# Substitutions at a nanobody interface with a YlxR family protein

The target was a YlxR family protein from Chloroflexota. The site consisted mostly of loops, together with hydrophobic strand residues and part of a helix.

Target sequence: MAPKRRRGKHIPQRTCIGCRTVSSKWEMIRVVRTPDGVRVDPTRRLPGRGAYVHANRACWEAAFKRRAFAHALRTTLTQEDIQHLRAFMETLPHEPVNDATQTPTEQGG

Starting nanobody (VHH): QLQLVESGGGLVQAGGSMRLSCAASRNVLAYWTGWHRQAPGKQRELVAKILLGITEYADSVKGRFTISRDNTKNTVYLQMNSLKVEDTAVYYCAAQPQGQPRAYWGQGTQVTVSS

Here is the predicted structure of the unmutated complex.
């Protein structure tokens, strides 16, 4: 079977652009390109293709180091975009606290 | 899985202040996290919730209660000021992933406001 094996798509998965691992998108923060610039999209309601990053500083620092925001969003980050994203990153913990690769979706009921 | 542990409840005089804490067993920054309360004979109601800096409050607590988060401890706080007897309830911590009907709940902590 190919890696895209049809194991059921019960839980949406995304690749974190910082650490490059796959997790439930509910464990991650969406960032999206908008007409007014690149925005953190906390409620995931803004239209457009987004990029996903785990809710910790290490993943965000890795995304900056790899220039992953600009690449994933197919845009050039303005200085204002960079300032907004870095300000948001500073609100995040440095490491995941007892983090596990676990989906928030109930596993049955 | 995900466990939520409340602390900080107890007895307080009307007009007083109290801070509730909710420690999560893992990172819930991308969840709506906050507090609901249930008074005797009433339905459980939202008090306050926070998601990545966005806050929502019940009208009955606006200006008196403040929700906040300590990102280094994965802990959400409810600062309750100017408490009223009507605030007496069991307060439950809840964390809910967006787009999911199921929330994770703590076991609750009693807050009693005496006149």
């Amino acid at each position: 079977m190919a890696p895209k094996r049809r194991r059921g798509k019960h839980i949406p998965q995304r690749t974190c652009i910082g650490c490059r691992t796959v997790s439930s998108k509910w464990e991650m923060i969406r960032v999206v390109r908008t007409p007014d610039g690149v925005r953190v999209d906390p409620t995931r309601r803004l239209p457009g293709r987004g990029a996903y990053v785990h809710a910790n500083r290490a993943c965000w620092e890795a995304a900056f180091k790899r220039r992953a925001f600009a690449h994933a969003l197919r845009t050039t980050l303005t200085q204002e975009d960079i300032q907004h994203l870095r300000a948001f990153m500073e609100t995040l913990p440095h490491e995941p606290v007892n983090d596990a690769t676990q989906t928030p979706t109930e596993q049955g009921g | 899985q995900l466990q939520l542990v409340e602390s900080g409840g107890g007895l307080v005089q009307a007009g007083g202040s109290m801070r509730l804490s909710c420690a999560a067993s893992r990172n819930v920054l991308a969840y709506w996290t906050g507090w609901h309360r249930q008074a005797p004979g009433k339905q459980r109601e939202l008090v306050a919730k926070i998601l990545l800096g966005i806050t929502e409050y019940a009208d009955s607590v606006k200006g008196r209660f403040t929700i906040s988060r300590d990102n280094t401890k994965n802990t959400v706080y409810l600062q309750m000021n100017s408490l009223k007897v009507e605030d007496t309830a069991v307060y439950y911590c809840a964390a809910q992933p967006q787009g999911q009907p199921r929330a994770y709940w703590g076991q609750g902590t009693q807050v009693t406001v005496s006149s």

All structures and binding effects described here were computed rather than measured. Residues are numbered sequentially along each chain, without an antibody numbering scheme. Every substitution was in the binder, and each mutant was compared with the parent sequence, meaning the best design up to that point. The parent sequence changed only where stated.

## CDR3 and CDR1 at target Trp26 and Glu27

Pro97Phe replaced a CDR3 proline that rested against target Trp26. Carrying it, the binder was predicted to attach much less firmly. No reliable pose emerged, but the rigid proline may have been maintaining the shape of the loop.

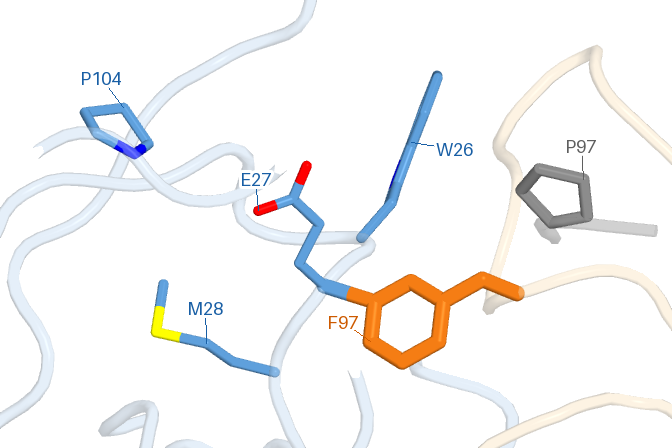
Pro97Phe is shown near target Trp26, Glu27 and Met28, with the old side chain gray, the new one orange and target residues blue. The close-ups each come from a single predicted structure, whose polar contacts are dashed; the text goes by what most predictions agree on, which may be fewer bonds.

Ala30Phe enlarged a CDR1 residue in contact with target Glu27. The mutant was classed as affinity-lowering in the predictions. Its placement was uncertain, and an aromatic ring was plausibly too large for the available space.

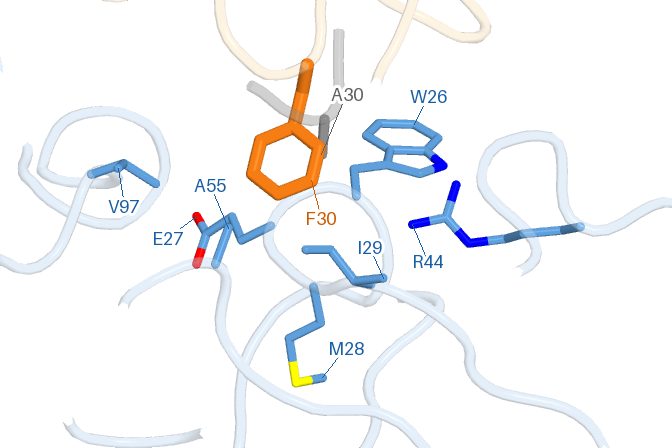
Ala30Phe is shown with target Trp26, Glu27, Ile29 and Ala55.

Pro97Leu put an aliphatic side chain in place of the proline beside target Trp26. Our calculations indicated that it disfavored complex formation. The contacts could not be assigned, but losses with two different hydrophobic replacements suggested that proline's geometry mattered.

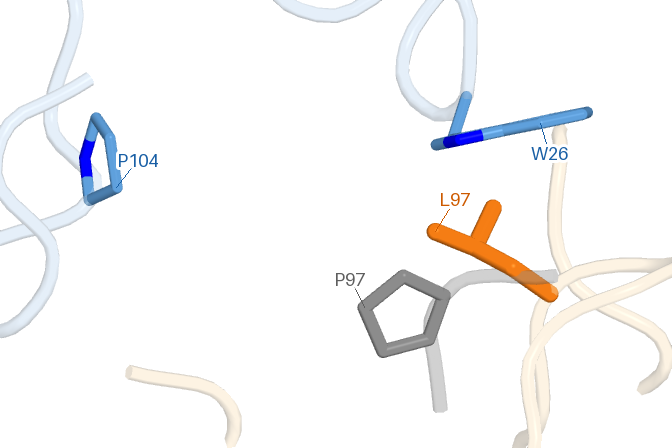
Pro97Leu is shown with target Trp26 and Pro104.

Tyr31Asp replaced a CDR1 tyrosine that lay against target Glu27 and hydrogen-bonded to it. With aspartate installed, the nanobody was expected to be a far inferior binder. No dependable structure resulted. The substitution probably sacrificed the ring's packing while bringing two negative charges together.

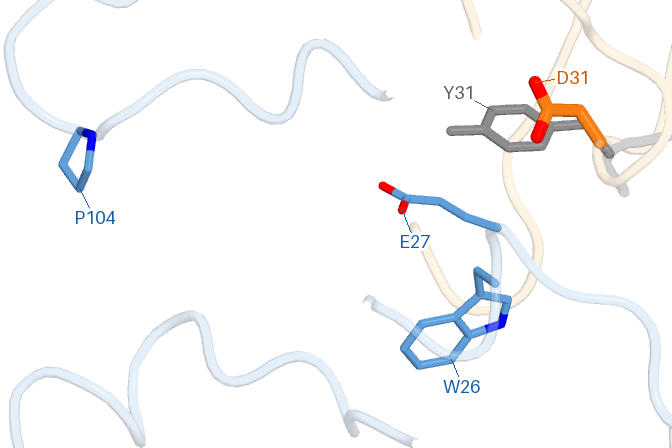
Tyr31Asp is shown with target Trp26 and Glu27.

## Hydrophobic contacts around target Pro42 and Ala55

Leu52Val shortened a CDR2 side chain nestled among target Ile29, Pro42 and Phe88. This mutant was modelled as binding more loosely. Its pose remained unresolved, although valine may have lacked the reach to span all three residues.

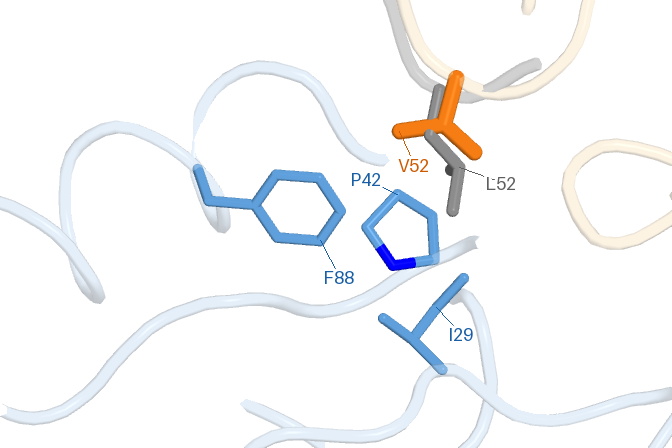
Leu52Val is shown with target Ile29, Pro42 and Phe88.

Ile54Ala trimmed a CDR2 residue that leaned on target Pro42. The substitution greatly weakened predicted binding. The complex could not be modelled with confidence, and a lone methyl group presumably covered too little of the proline ring.

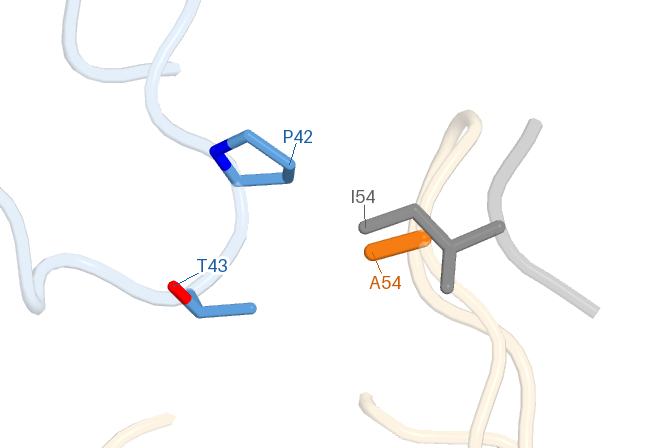
Ile54Ala is shown with target Pro42 and Thr43.

Leu29Phe introduced a ring where the CDR1 leucine touched target Ala55 and Pro93. The resulting binder was predicted to attach less firmly. Without a trustworthy pose, a poor fit of the larger, flatter side chain was only a possible explanation.

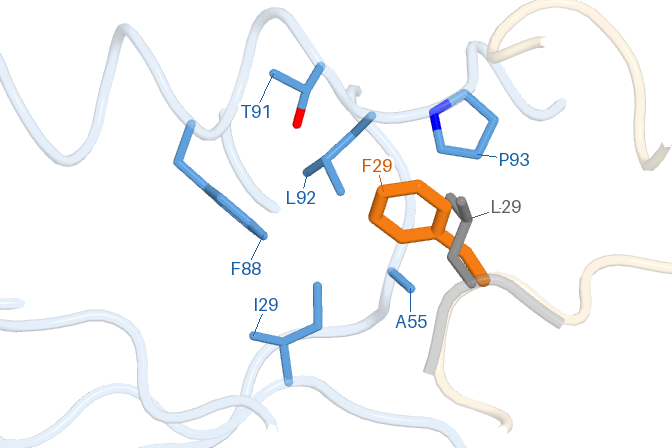
Leu29Phe is shown with target Ala55, Phe88 and Pro93.

Ile54Val removed one carbon from the side chain on target Pro42. The mutant was computed to be roughly affinity-preserving and was not carried forward. In a shifted pose, valine touched target Pro42 and Thr43, while binder Gln98 gained contact with target Arg44. A similarly branched side chain apparently sufficed where alanine had not.

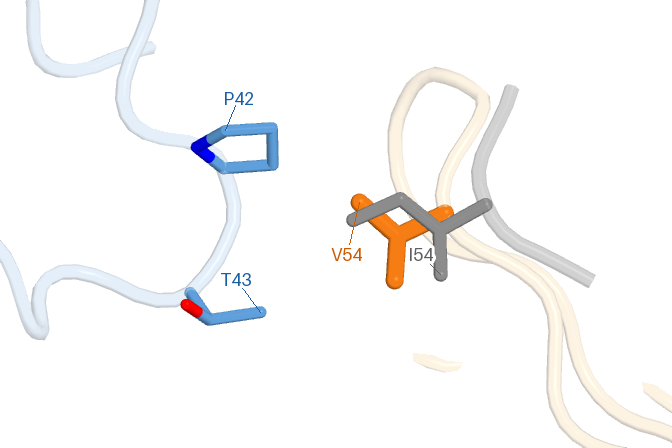
Ile54Val is shown with target Pro42 and Thr43.

## CDR1 beside target Glu27

Arg26Ile replaced a CDR1 arginine that formed a salt bridge with target Glu27. Our calculations indicated that it strongly disfavored complex formation. No clear binding arrangement was obtained. Losing the positive charge near the glutamate was a plausible cause in this parent sequence.

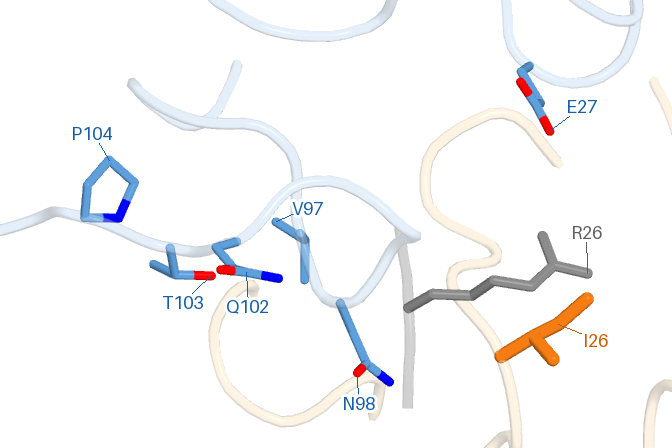
Arg26Ile is shown with target Glu27, Val97 and Asn98.

Ala30Val added two methyl groups to the residue lying against target Glu27. With valine installed, the nanobody was expected to be a far superior binder, and it became the parent sequence. Valine kept the contact, but the pose shifted: binder Arg26 lost its salt bridge, and binder Leu29 moved off target Pro93. The contacts alone did not explain the gain, although valine may have filled the space more snugly.

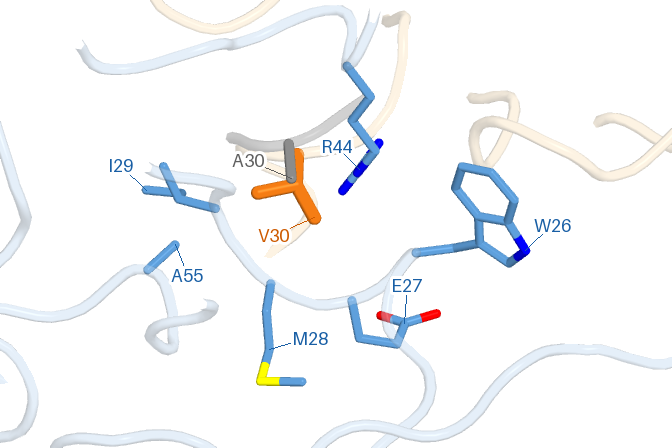
Ala30Val is shown with target Trp26, Glu27, Met28 and Ala55.

## CDR3 and CDR2 along the target Pro42 loop

Gln98Pro replaced a CDR3 glutamine that now touched target Trp26 and hydrogen-bonded to target Arg44 and the Pro42 backbone. This mutant was modelled as binding more loosely. Proline touched only target Thr43. Binder Pro97 and Gln100 gained contact with target Trp26, but binder Asn27 lost its hydrogen bond to the target Ala55 backbone, and binder Tyr31 no longer packed against target Glu27. The lost hydrogen bonds probably outweighed the new packing.

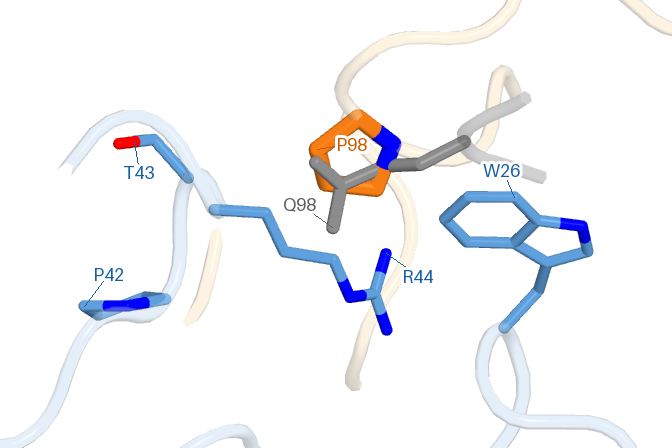
Gln98Pro is shown with target Trp26, Pro42, Thr43 and Arg44.

Ile54Phe placed an aromatic ring at the position resting on target Pro42. The substitution sharply weakened predicted binding. Phenylalanine contacted target Pro42 and Thr43 in a shifted pose, as valine had, so those contacts did not account for the loss. The position seemed to suit a medium-sized branched side chain.

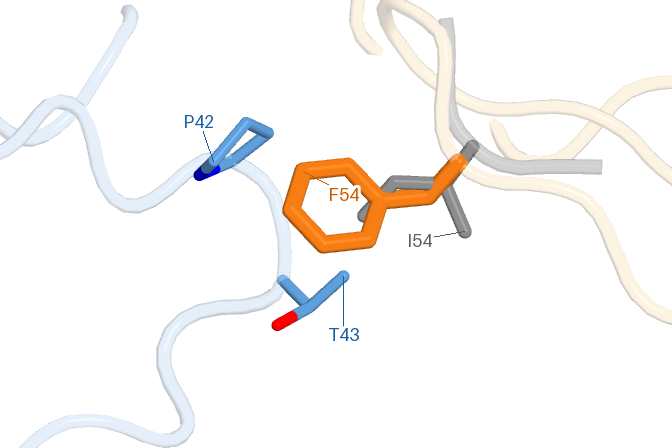
Ile54Phe is shown with target Pro42 and Thr43.

## CDR1 at target Glu27 and Thr43

Val30His exchanged the valine against target Glu27 for a polar ring. Carrying histidine, the binder was predicted to attach much less firmly. Its contacts were uncertain, but excess bulk would also fit the earlier result with phenylalanine here.

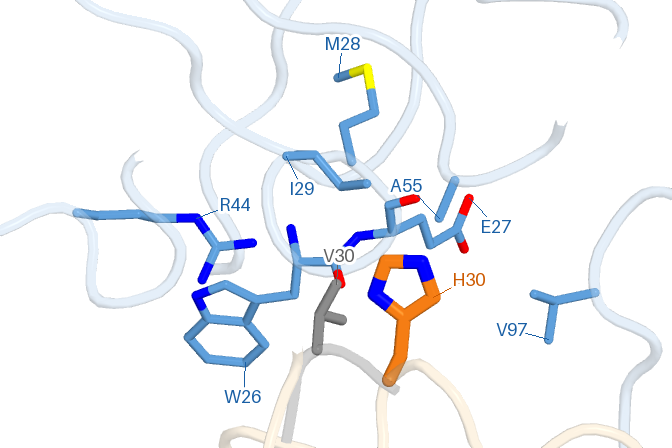
Val30His is shown with target Trp26, Glu27, Ile29 and Ala55.

Tyr31Glu removed the ring and hydroxyl of the residue that packed against and hydrogen-bonded to target Glu27. The mutant was classed as strongly affinity-lowering in the predictions. No convincing pose was found. Like aspartate, glutamate probably repelled the target carboxylate and could not replace the aromatic surface.

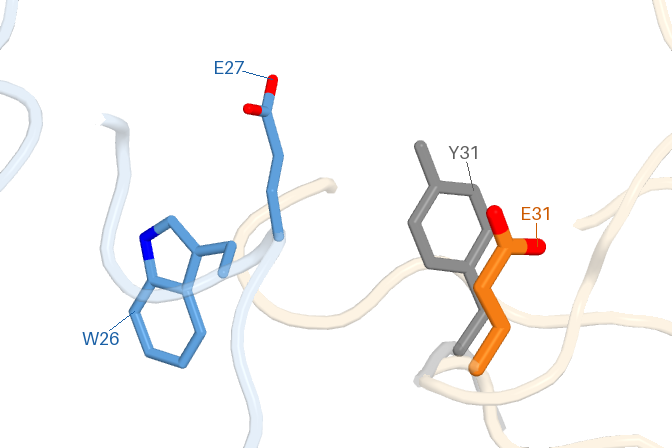
Tyr31Glu is shown with target Trp26 and Glu27.

Trp32Gln replaced a CDR1 tryptophan that only grazed target Thr43. Our calculations indicated that it strongly disfavored complex formation. Glutamine made no persistent target contact, and so small a change at the interface did not explain the result. The tryptophan may instead have supported the binder's own loops.

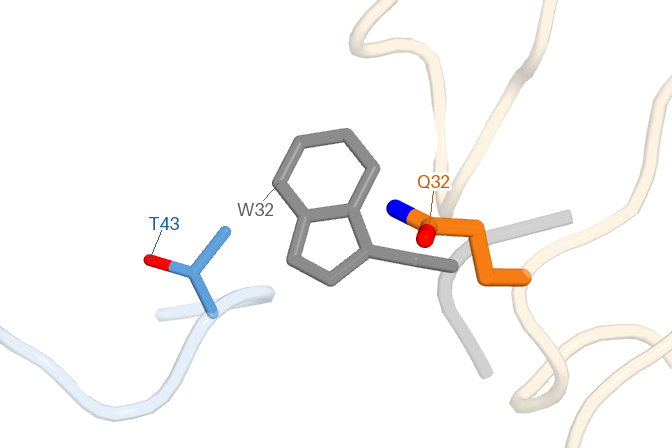
Trp32Gln is shown with target Thr43.

Val30Tyr put a phenol ring in place of the valine touching target Glu27. With tyrosine installed, the nanobody was expected to be a far inferior binder. It could not be positioned reliably. All three ring-bearing replacements had now lowered predicted binding, suggesting a tight size limit.

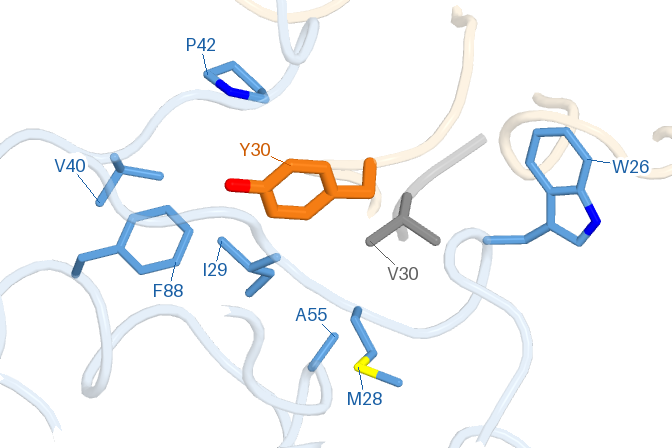
Val30Tyr is shown with target Trp26, Ile29, Pro42 and Phe88.

## CDR2 near target Phe88, and the base of CDR3

Gly53Phe added a side chain at a CDR2 position that had no consistent target contact. This mutant was modelled as binding more tightly and became the parent sequence. The ring lay against target Val40, Pro42 and Phe88, probably extending the hydrophobic surface buried by neighboring binder Leu52.

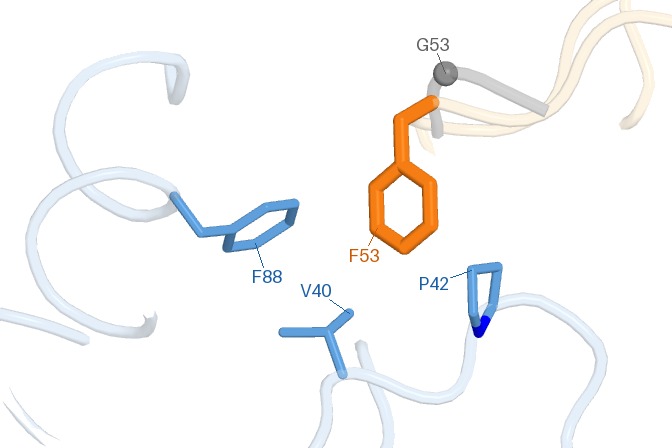
Gly53Phe is shown with target Val40, Pro42 and Phe88.

Ala103Pro altered a CDR3 residue with no lasting contact with the target. The substitution left predicted binding about as it was and was not retained. Proline also stayed clear of the target, and the loop apparently tolerated its restricted backbone.

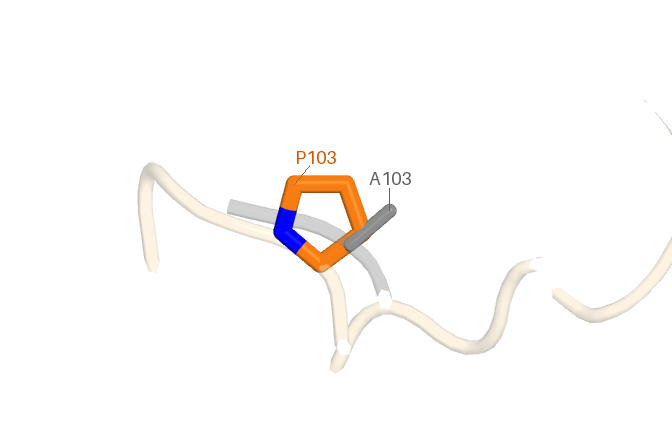
Ala103Pro is shown with no target residue close enough to draw.

Leu52Phe enlarged the side chain seated among target Ile29, Pro42 and Phe88. The resulting binder was predicted to attach much less firmly. Phenylalanine kept the same partners, but the pose shifted and binder Phe53 lost contact with target Val40. The adjacent rings may have crowded each other. Together with the valine result, this suggested that leucine's size and shape suited the spot.

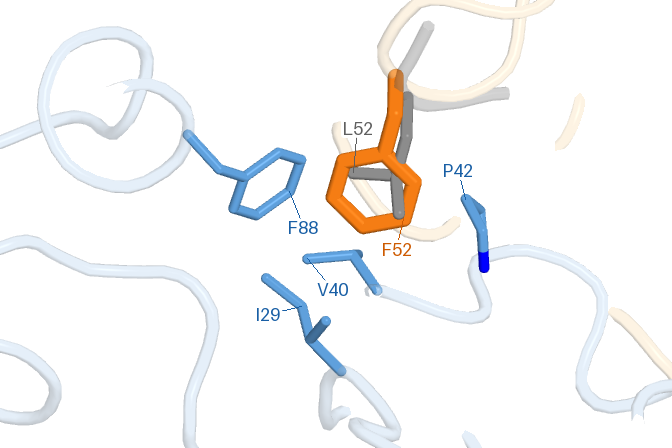
Leu52Phe is shown with target Ile29, Val40, Pro42 and Phe88.

## The whole interface

The best design carried Ala30Val + Gly53Phe and was predicted to bind far better than the starting nanobody. Its interface was modelled with moderate confidence.

Final sequence: QLQLVESGGGLVQAGGSMRLSCAASRNVLVYWTGWHRQAPGKQRELVAKILLFITEYADSVKGRFTISRDNTKNTVYLQMNSLKVEDTAVYYCAAQPQGQPRAYWGQGTQVTVSS

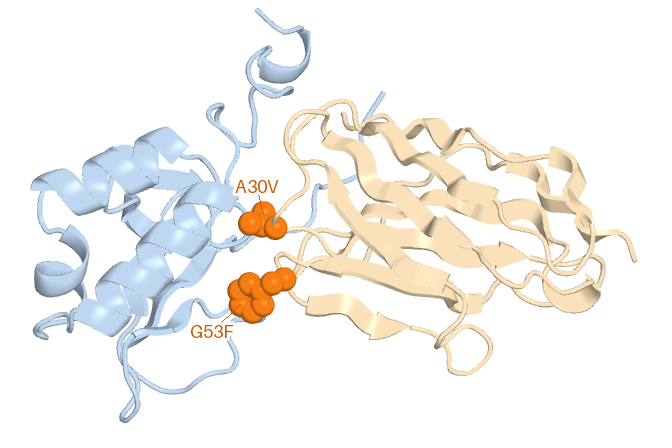
The final complex is shown with the target pale blue, the binder pale orange and the Ala30Val + Gly53Phe side chains as orange spheres.

The predictions favored a hydrophobic CDR2 centered on target Pro42. This meant leucine at binder position 52 reaching target Ile29 and Phe88, phenylalanine at 53 reaching target Val40 and Phe88, and isoleucine at 54, where valine was comparable in the starting design. At target Glu27, they favored a compact valine at binder position 30 and a hydrogen-bonding tyrosine at 31. Binder Gln98 supplied packing against target Trp26 and a hydrogen bond to the Pro42 backbone, while binder Leu29 touched target Ala55 and, in the final model, Pro93 again. Binder Leu51 covered target Pro42 and Thr43, and framework Asn71 hydrogen-bonded to the target Thr91 backbone, but neither was varied.

The predictions also favored keeping binder Arg26, Trp32 and Pro97, although none was among the final steady contacts. They disfavored aromatic rings at binder positions 29, 30, 52 and 54, acidic residues at 31, proline at 98, and trimming position 52 to valine or 54 to alanine.